# Fitting an antibody to the charged surface of CutA

How does an antibody grip a patch where lysines and arginines sit beside prolines and isoleucines? Burying a charge costs hydration unless a partner compensates, while nonpolar groups need a close fit. This is the problem posed by our site on the bacterial cation tolerance protein CutA. All structures and outcomes here are computed, and none is experimentally confirmed.

Target: MKYCCILSTVPGIKRARILAGLLISRRLAACVQILPGLESHYRWRGKKETSKEVLLLIKTQVSNYKRLEKTLLENHPYEVPEIICLPITKGSKAYLDWISKEVTAL

Starting Fv: VH: QVQLQESGAEVMKPGASVKISCKATGYTFTSYFIEWVKQRPGHGLEWIGEISPGKGPKYYNEKFKGKATFTADTSSNTAYMQLSSLTSEDSAVYYCARSMDVIDYWGQGTTLTVSS VL: DIELTQSPATLSVTPGDSVSLSCRASQSISDNLHWYQQKSHESPRLLIKYATELESGIPSRFSGSGSGTDFTLSINSVETEDFGMYFCQQTDSITLTFGGGTKLEIK

A model of the two together, with the target as the first chain:
């Protein structure tokens, strides 16, 4: 099985904790790490924007991506949320086995 | 310009229900949360909960579960809070407020008086 | 729930004085602490977000400091329009909470 780290950003810690709780309780992720303190610079609808954000690092199996994406989209405050999947090419066997045990299979 | 216009003051009897409205103008209603806050003299501010208008989730302070119910009508850009089984403890000023993470705009407040 | 304790409850000052208002959280909330002003018969107004960030349109005599559990709102040279209630509020948890407030009144 292949594993991945999914990146998503939210406007604050409260929302990050809500999403992390949903993903864990539904067994769509084995771990969600919350990293505050992002300063995001981007363009939105023709305007240059700067905002404070919080990063979610989501550890799961690639097979869960579509269900996880759907859950994030349904509960995400942004119109166009960041949801990107980075494949894990290498990891310690014990940690990767643990991911497999904690998420929904098939 | 962002504005939150609440419904007018209400005088109610114990045991009744009331529905307070909050009309949003000057921004995209479905892009922000609506927070509901209670203020009684001498008791400060209490968060009742929040709604994400449209299909978003609702979150209630445990103290207000069963007391408050949130709805929203995205066609009229209006959020609603219903308070049920009113008692004198529900007499307060009720605010709606806009947030993404931090509350940045407040309605003018709705005064509710519950008396026999 | 995260309890926010504000002190003092009342602060009596003369215009031109500089003052500090305290907010203490029952657990670490990082910088997720915000300050509001509420004048008599008005709704609250956001002054400071994330402990230190001055909201647009707020006079520079207002500033915020602190992180973790101890937070301070400072007013350098109080103006007559500054009298009223000041509340801190946290966004670290799902359940938002407010401090009990500090009344800033004329001596």
């Amino acid at each position: 099985m292949k594993y991945c780290c999914i990146l998503s950003t939210v406007p604050g810690i409260k929302r990050a904790r809500i999403l992390a709780g949903l993903l864990i309780s539904r067994r769509l992720a084995a771990c969600v790490q919350i990293l505050p303190g992002l300063e995001s610079h981007y363009r939105w609808r023709g305007k240059k924007e700067t905002s404070k954000e919080v990063l979610l690092l989501i550890k799961t199996q690639v097979s869960n991506y579509k269900r996880l994406e759907k859950t994030l989209l349904e509960n995400h405050p942004y119109e166009v949320p960041e949801i990107i999947c980075l494949p894990i090419t290498k990891g310690s066997k014990a940690y990767l086995d643990w991911i497999s045990k904690e998420v929904t299979a098939l | 310009q962002v504005q939150l216009q609440e419904s007018g003051a209400e005088v109610m009897k114990p045991g009744a229900s009331v529905k307070i409205s909050c009309k949003a103008t000057g921004y995209t209603f479905t892009s922000y949360f609506i927070e509901w806050v209670k203020q009684r003299p001498g008791h400060g501010l209490e968060w009742i909960g929040e709604i994400s208008p449209g299909k978003g989730p609702k979150y209630y302070n445990e103290k207000f579960k069963g007391k408050a119910t949130f709805t929203a009508d995205t066609s009229s850009n209006t959020a609603y809070m219903q308070l049920s089984s009113l008692t004198s403890e529900d007499s307060a000023v009720y605010y709606c407020a806009r947030s993404m993470d931090v509350i940045d705009y407040w309605g003018q407040g709705t005064t509710l008086t519950v008396s026999s | 729930d995260i309890e926010l304790t504000q002190s003092p409850a009342t602060l009596s000052v003369t215009p031109g004085d500089s003052v500090s208002l305290s907010c203490r959280a029952s657990q670490s909330i990082s910088d997720n602490l915000h300050w509001y002003q509420q004048k008599s018969h008005e709704s609250p107004r956001l002054l400071i977000k994330y402990a230190t960030e001055l909201e647009s349109g707020i006079p520079s005599r207002f500033s915020g400091s602190g992180s973790g559990t101890d937070f301070t709102l400072s007013i350098n040279s109080v103006e007559t329009e500054d009298f009223g209630m000041y509340f801190c509020q946290q966004t670290d948890s799902i359940t938002l909470t407010f401090g009990g407030g500090t009344k800033l009144e004329i001596k």

Numbering is sequential along each chain. Binder residues are marked VH or VL, and all others belong to the target.

Initially, VH E50 forms salt bridges with K14 and R15, VL D92 with R17, and VL D31 with K52. VH F33 packs against R15 and P77, while VH Y59 and VL I94 cover I18. Each variant is made from and compared with the best so far, the working design.

## VH S to G at position 31; VL T to N at 91, D to E at 92

Q: Do these mutations undermine the starting design?

A: Yes, predicted binding falls sharply, with no reliable pose. VH S31 only grazes P77, and VL T91 grazes I13 and K14, whereas VL D92 holds R17 by a salt bridge and a backbone hydrogen bond. Glutamate keeps that charge, so the contacts offer no clear culprit.

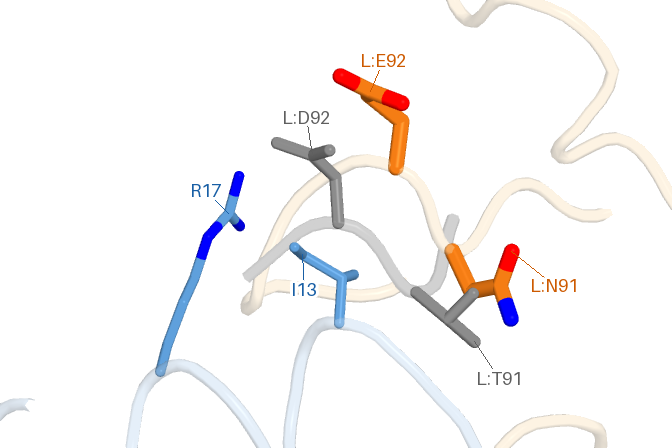
VL D to E at 92 and T to N at 91 near I13 and R17, with old side chains gray, new ones orange and target residues blue. These views use one predicted model apiece and draw its polar contacts as dashes; some don't hold up in repeat predictions, and the text doesn't count them.

## VH F to L at position 33, D to V at 101; VL L to M at 96

Q: With this variant swapped in, does the hold change?

A: Yes, it is predicted to be far weaker, and no dependable pose emerges. VH F33 loses the flat ring that lies against R15 and P77. Packing by VH D101 on P11 and G12, and by VL L96 on K14, may also suffer.

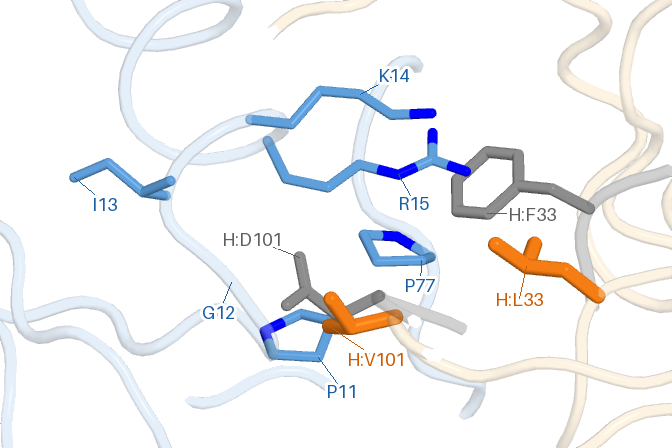
VH D to V at 101 and F to L at 33 near P11, G12, R15 and P77.

## VH F to R at position 33; VL Y to A at 50

Q: Tighter, looser or the same?

A: Much looser in the model, which cannot place the binder confidently. Arginine at VH 33 may repel R15, while alanine removes the VL Y50 ring that packs on K52. Either could be responsible.

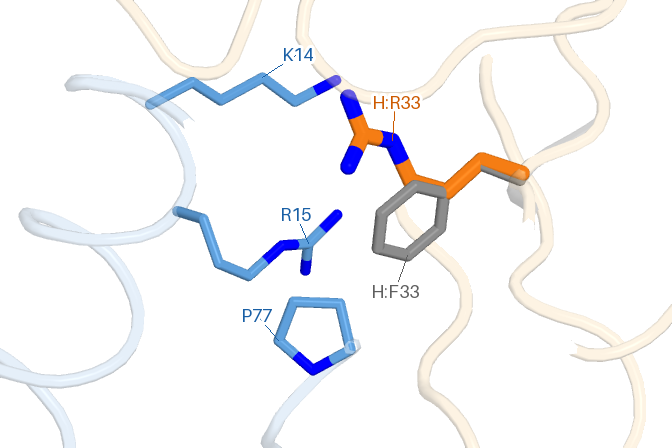
VH F to R at 33, overlaid on the earlier pose beside K14, R15 and P77.

## VH S to R at position 31, F to I at 33

Q: Imagine just these changes: how does affinity compare?

A: Predicted affinity is lower, and the pose is uncertain. Isoleucine is hydrophobic but lacks an aromatic face for R15 and P77. Arginine at VH 31 also adds bulk near P77, so we cannot separate the effects.

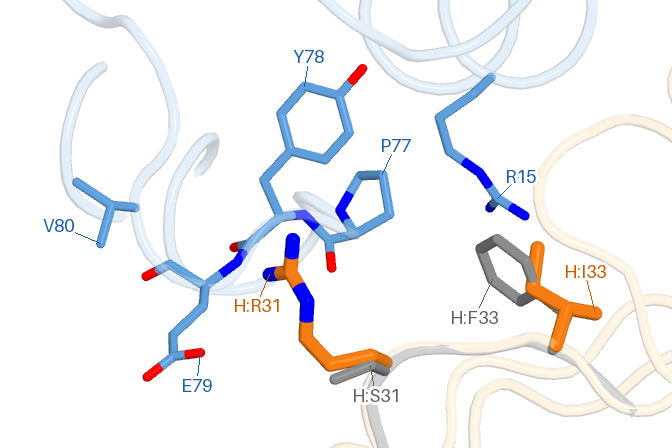
VH S to R at 31 and F to I at 33, overlaid on the earlier pose near R15, P77 and E79.

## VL I to V at position 29, E to M at 55

Q: Does this pair undercut the working design?

A: No, it improves predicted binding and becomes the working design. Neither position steadily touches the target, before or after. Elsewhere, VH K55 gains packing on H76 and a hydrogen bond to the Y78 backbone, and VL I94 gains a backbone hydrogen bond to K14. The effect seems indirect, perhaps through how the loops settle.

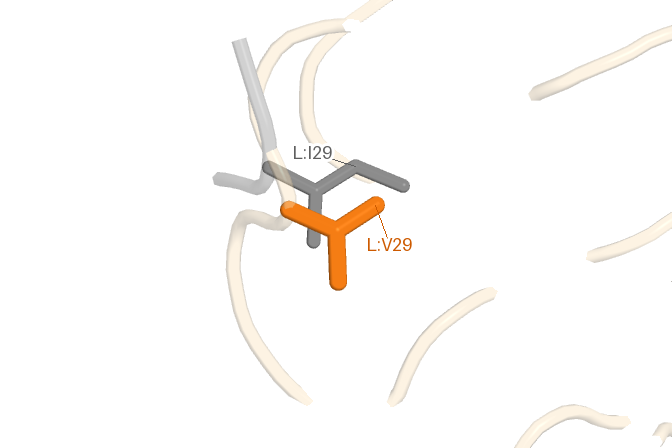
VL I to V at 29, with no target residue close enough to draw.

## VH S to G at position 31, S to N at 52; VL T to N at 91

Q: Does swapping these in alter the grip?

A: Yes, the predicted grip is far stronger, and all three mutations are carried forward. VH 31 still brushes P77 and E79, VL 91 still brushes I13 and K14, and VH N52 now just reaches H76. Nearby, VH K55 gains packing on L73 and VH M100 on P77, though VL N32 loosens from I13.

Two of these mutations also appear in the first variant, with the opposite outcome. Their companions and background evidently matter, and none can take sole credit.

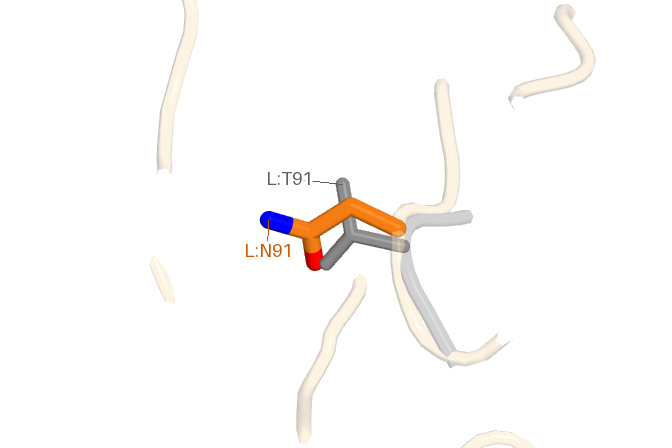
VL T to N at 91, with no target residue within drawing range.

## VH F to D at position 33, K to R at 55

Q: What is the verdict on binding?

A: Far looser by prediction, with no trustworthy pose. Aspartate could complement R15 but gives up the ring against P77. VH K55 in the working design hydrogen-bonds to the backbone of L73, H76 and Y78, an arrangement that arginine's broader tip may not fit.

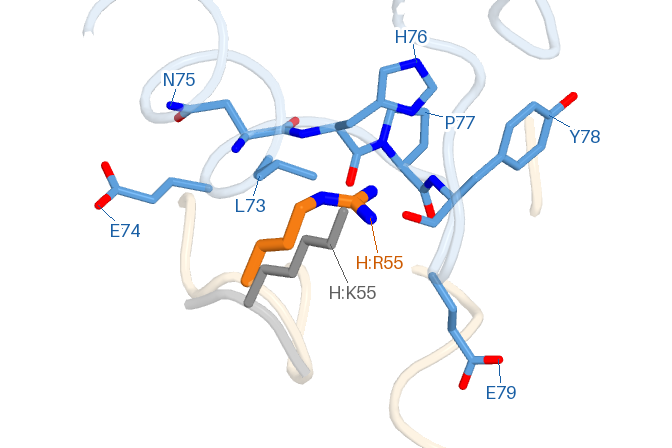
VH K to R at 55, overlaid on the earlier pose beside L73 through E79.

## VH M to Y at position 100; VL D to T at 31, S to M at 93

Q: Suppose only these differ: what happens to affinity?

A: Computed affinity drops steeply, leaving no reliable pose. Flexible VH M100 fits against P11, P77 and Y78, where a rigid ring may crowd. Threonine also removes the charge that VL D31 pairs with K52, while VL S93 barely meets K14 and R17.

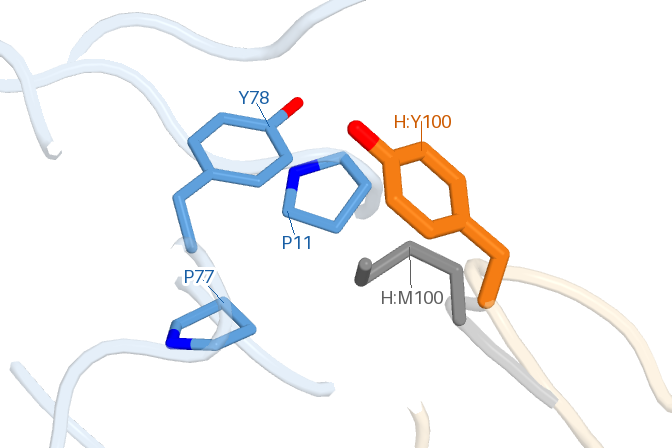
VH M to Y at 100, overlaid on the earlier pose near P11, P77 and Y78.

## VH K to M at position 55; VL S to M at 93

Q: Do these methionines weaken the working design?

A: Yes, severely in the prediction, and the pose is unresolved. Methionine resembles lysine's stem but lacks the amine that donates hydrogen bonds to the target backbone. That is a plausible cause, although added bulk at VL 93 could contribute.

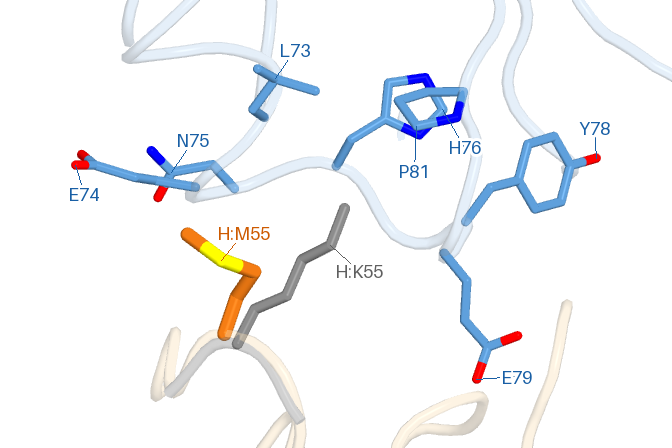
VH K to M at 55, overlaid on the earlier pose near L73, H76 and Y78.

## VL D to E at position 92, L to V at 96

Q: Does this variant hold on any differently?

A: Not really; predicted binding is about the same, so the working design stays. VL E92 keeps both the salt bridge and the backbone hydrogen bond to R17, while the shorter VL V96 only skims K14. Glutamate alone is therefore an unconvincing explanation for the first variant's loss.

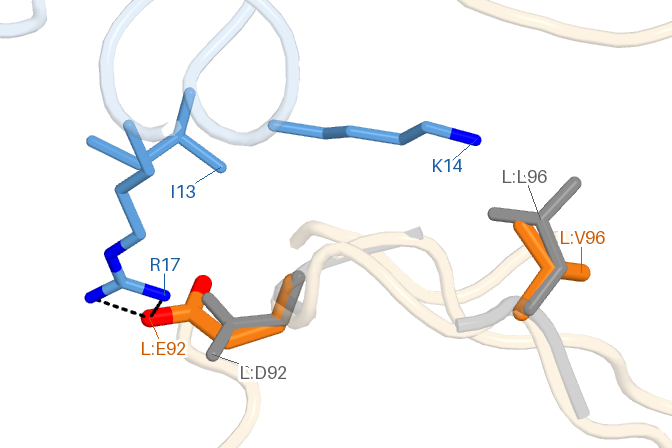
VL D to E at 92 and L to V at 96 near I13, K14 and R17.

## VH G to T at position 31, N to Y at 52, S to G at 99

Q: Is binding tighter, looser or unchanged?

A: Much looser in the model, with a different pose. VH 31 leaves P77 and E79 for S51, VH 52 trades its light touch on H76 for packing on P11 and Y78, and VH 99 loses its slight contact with R15. The larger side chains may not fit the previous arrangement.

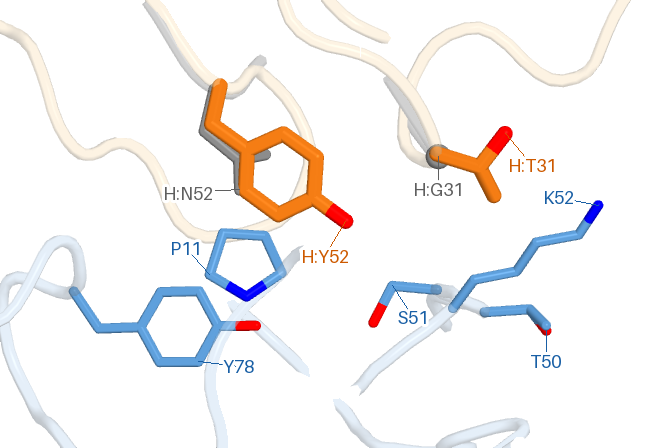
VH N to Y at 52 and G to T at 31 near P11, S51 and Y78, with the old binder overlaid on the new pose.

## VH F to S at position 33; VL D to G at 31

Q: Picture this version: how does its affinity compare?

A: It is predicted to be far lower, with no dependable pose. Serine is too small to cover R15 and P77, and glycine cannot form a salt bridge with K52. Both losses may matter.

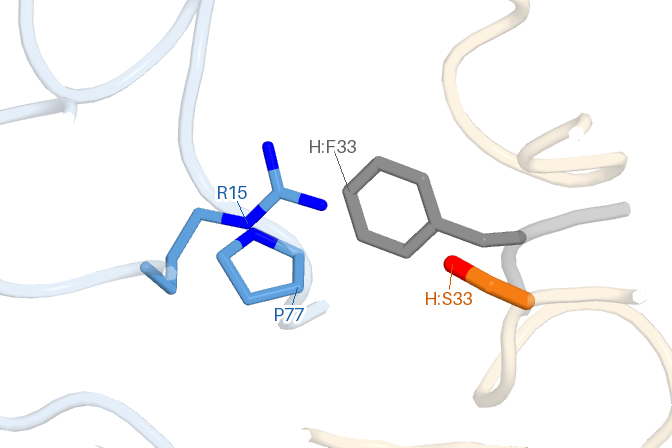
VH F to S at 33 beside R15 and P77.

## VH T to D at position 28, G to R at 31, E to Q at 50

Q: Do these changes erode what already works?

A: Yes, modelled binding falls greatly and the pose is uncertain. Glutamine keeps the shape of VH E50 but removes the charge paired with K14 and R15. Meanwhile, VH D28 may repel E79, and VH R31 may crowd P77.

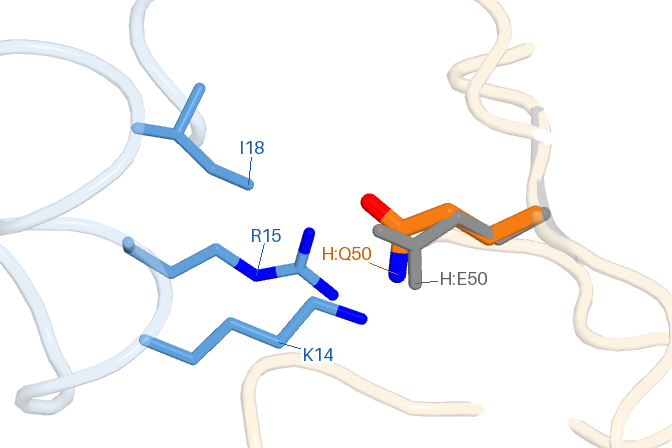
VH E to Q at 50, overlaid on the earlier pose near K14, R15 and I18.

## VH Y to F at position 59; VL N to I at 32, Y to R at 50

Q: Does this swap change the hold?

A: Yes, the predicted hold is far weaker, without a reliable pose. VH 59 keeps a ring suited to I18, and VL N32 only grazes I13. Replacing the VL Y50 ring with a positive charge beside K52 is the likelier problem, though it is not isolated.

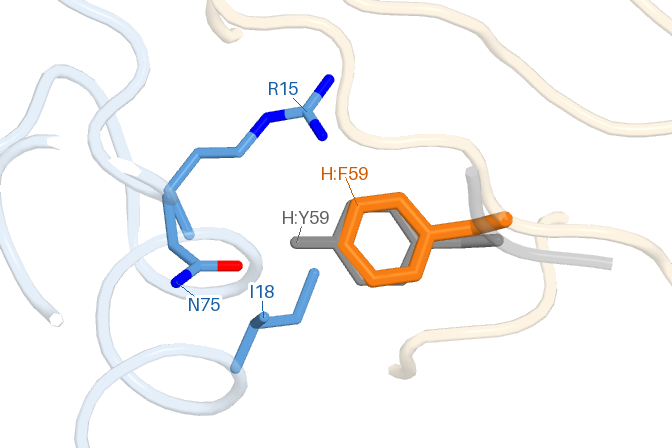
VH Y to F at 59 near R15, I18 and N75.

## VH T to R at position 30; VL N to Q at 32, I to S at 94

Q: Where does binding land: tighter, looser or level?

A: Far looser, the model predicts. VL 94 loses its packing on I18 and its backbone hydrogen bond to K14. VL Q32 now packs on I13 and VL E53 gains a salt bridge with K52, but these apparently cannot compensate. VH 30 still only brushes E79.

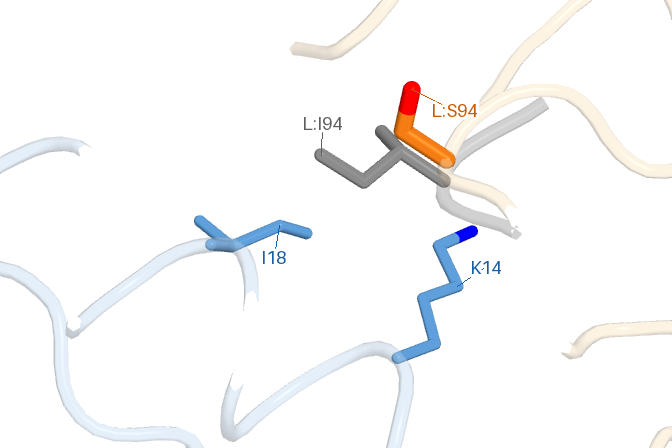
VL I to S at 94 beside K14 and I18.

## The resulting design

The best design comes from the sixth variant, with a confidently modelled interface and far better predicted binding than the start. It carries VH G31 and N52 with VL V29, M55 and N91.

Final Fv: VH: QVQLQESGAEVMKPGASVKISCKATGYTFTGYFIEWVKQRPGHGLEWIGEINPGKGPKYYNEKFKGKATFTADTSSNTAYMQLSSLTSEDSAVYYCARSMDVIDYWGQGTTLTVSS VL: DIELTQSPATLSVTPGDSVSLSCRASQSVSDNLHWYQQKSHESPRLLIKYATELMSGIPSRFSGSGSGTDFTLSINSVETEDFGMYFCQQNDSITLTFGGGTKLEIK

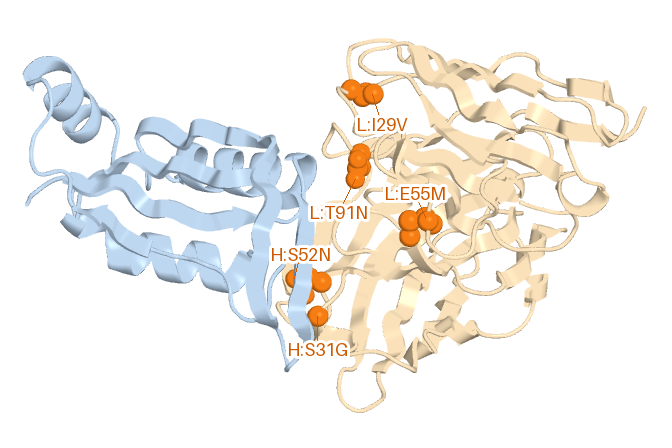
The final complex, with the target pale blue, the binder pale orange and the mutated side chains as orange spheres.

## What CutA wants from a binder

The predictions favor acids facing the basic residues: VH E35 at R15, VH E50 at K14 and R15, VL D31 at K52, and aspartate or glutamate at VL 92 for R17. They also favor aromatic rings at VH 33 against R15 and P77, VH 59 against I18, and VL 50 against K52. Lysine at VH 55 suits the backbone of L73, H76 and Y78, flexible methionine at VH 100 fits against P11, P77 and Y78, and isoleucine at VL 94 covers I18.

They disfavor removing those rings or charges, placing arginine opposite basic residues, and adding bulk at VH 31 or 52. Since mutations always come in groups here, each preference is an inference. The predicted gains come from leaving the main contact residues intact and adjusting their surroundings.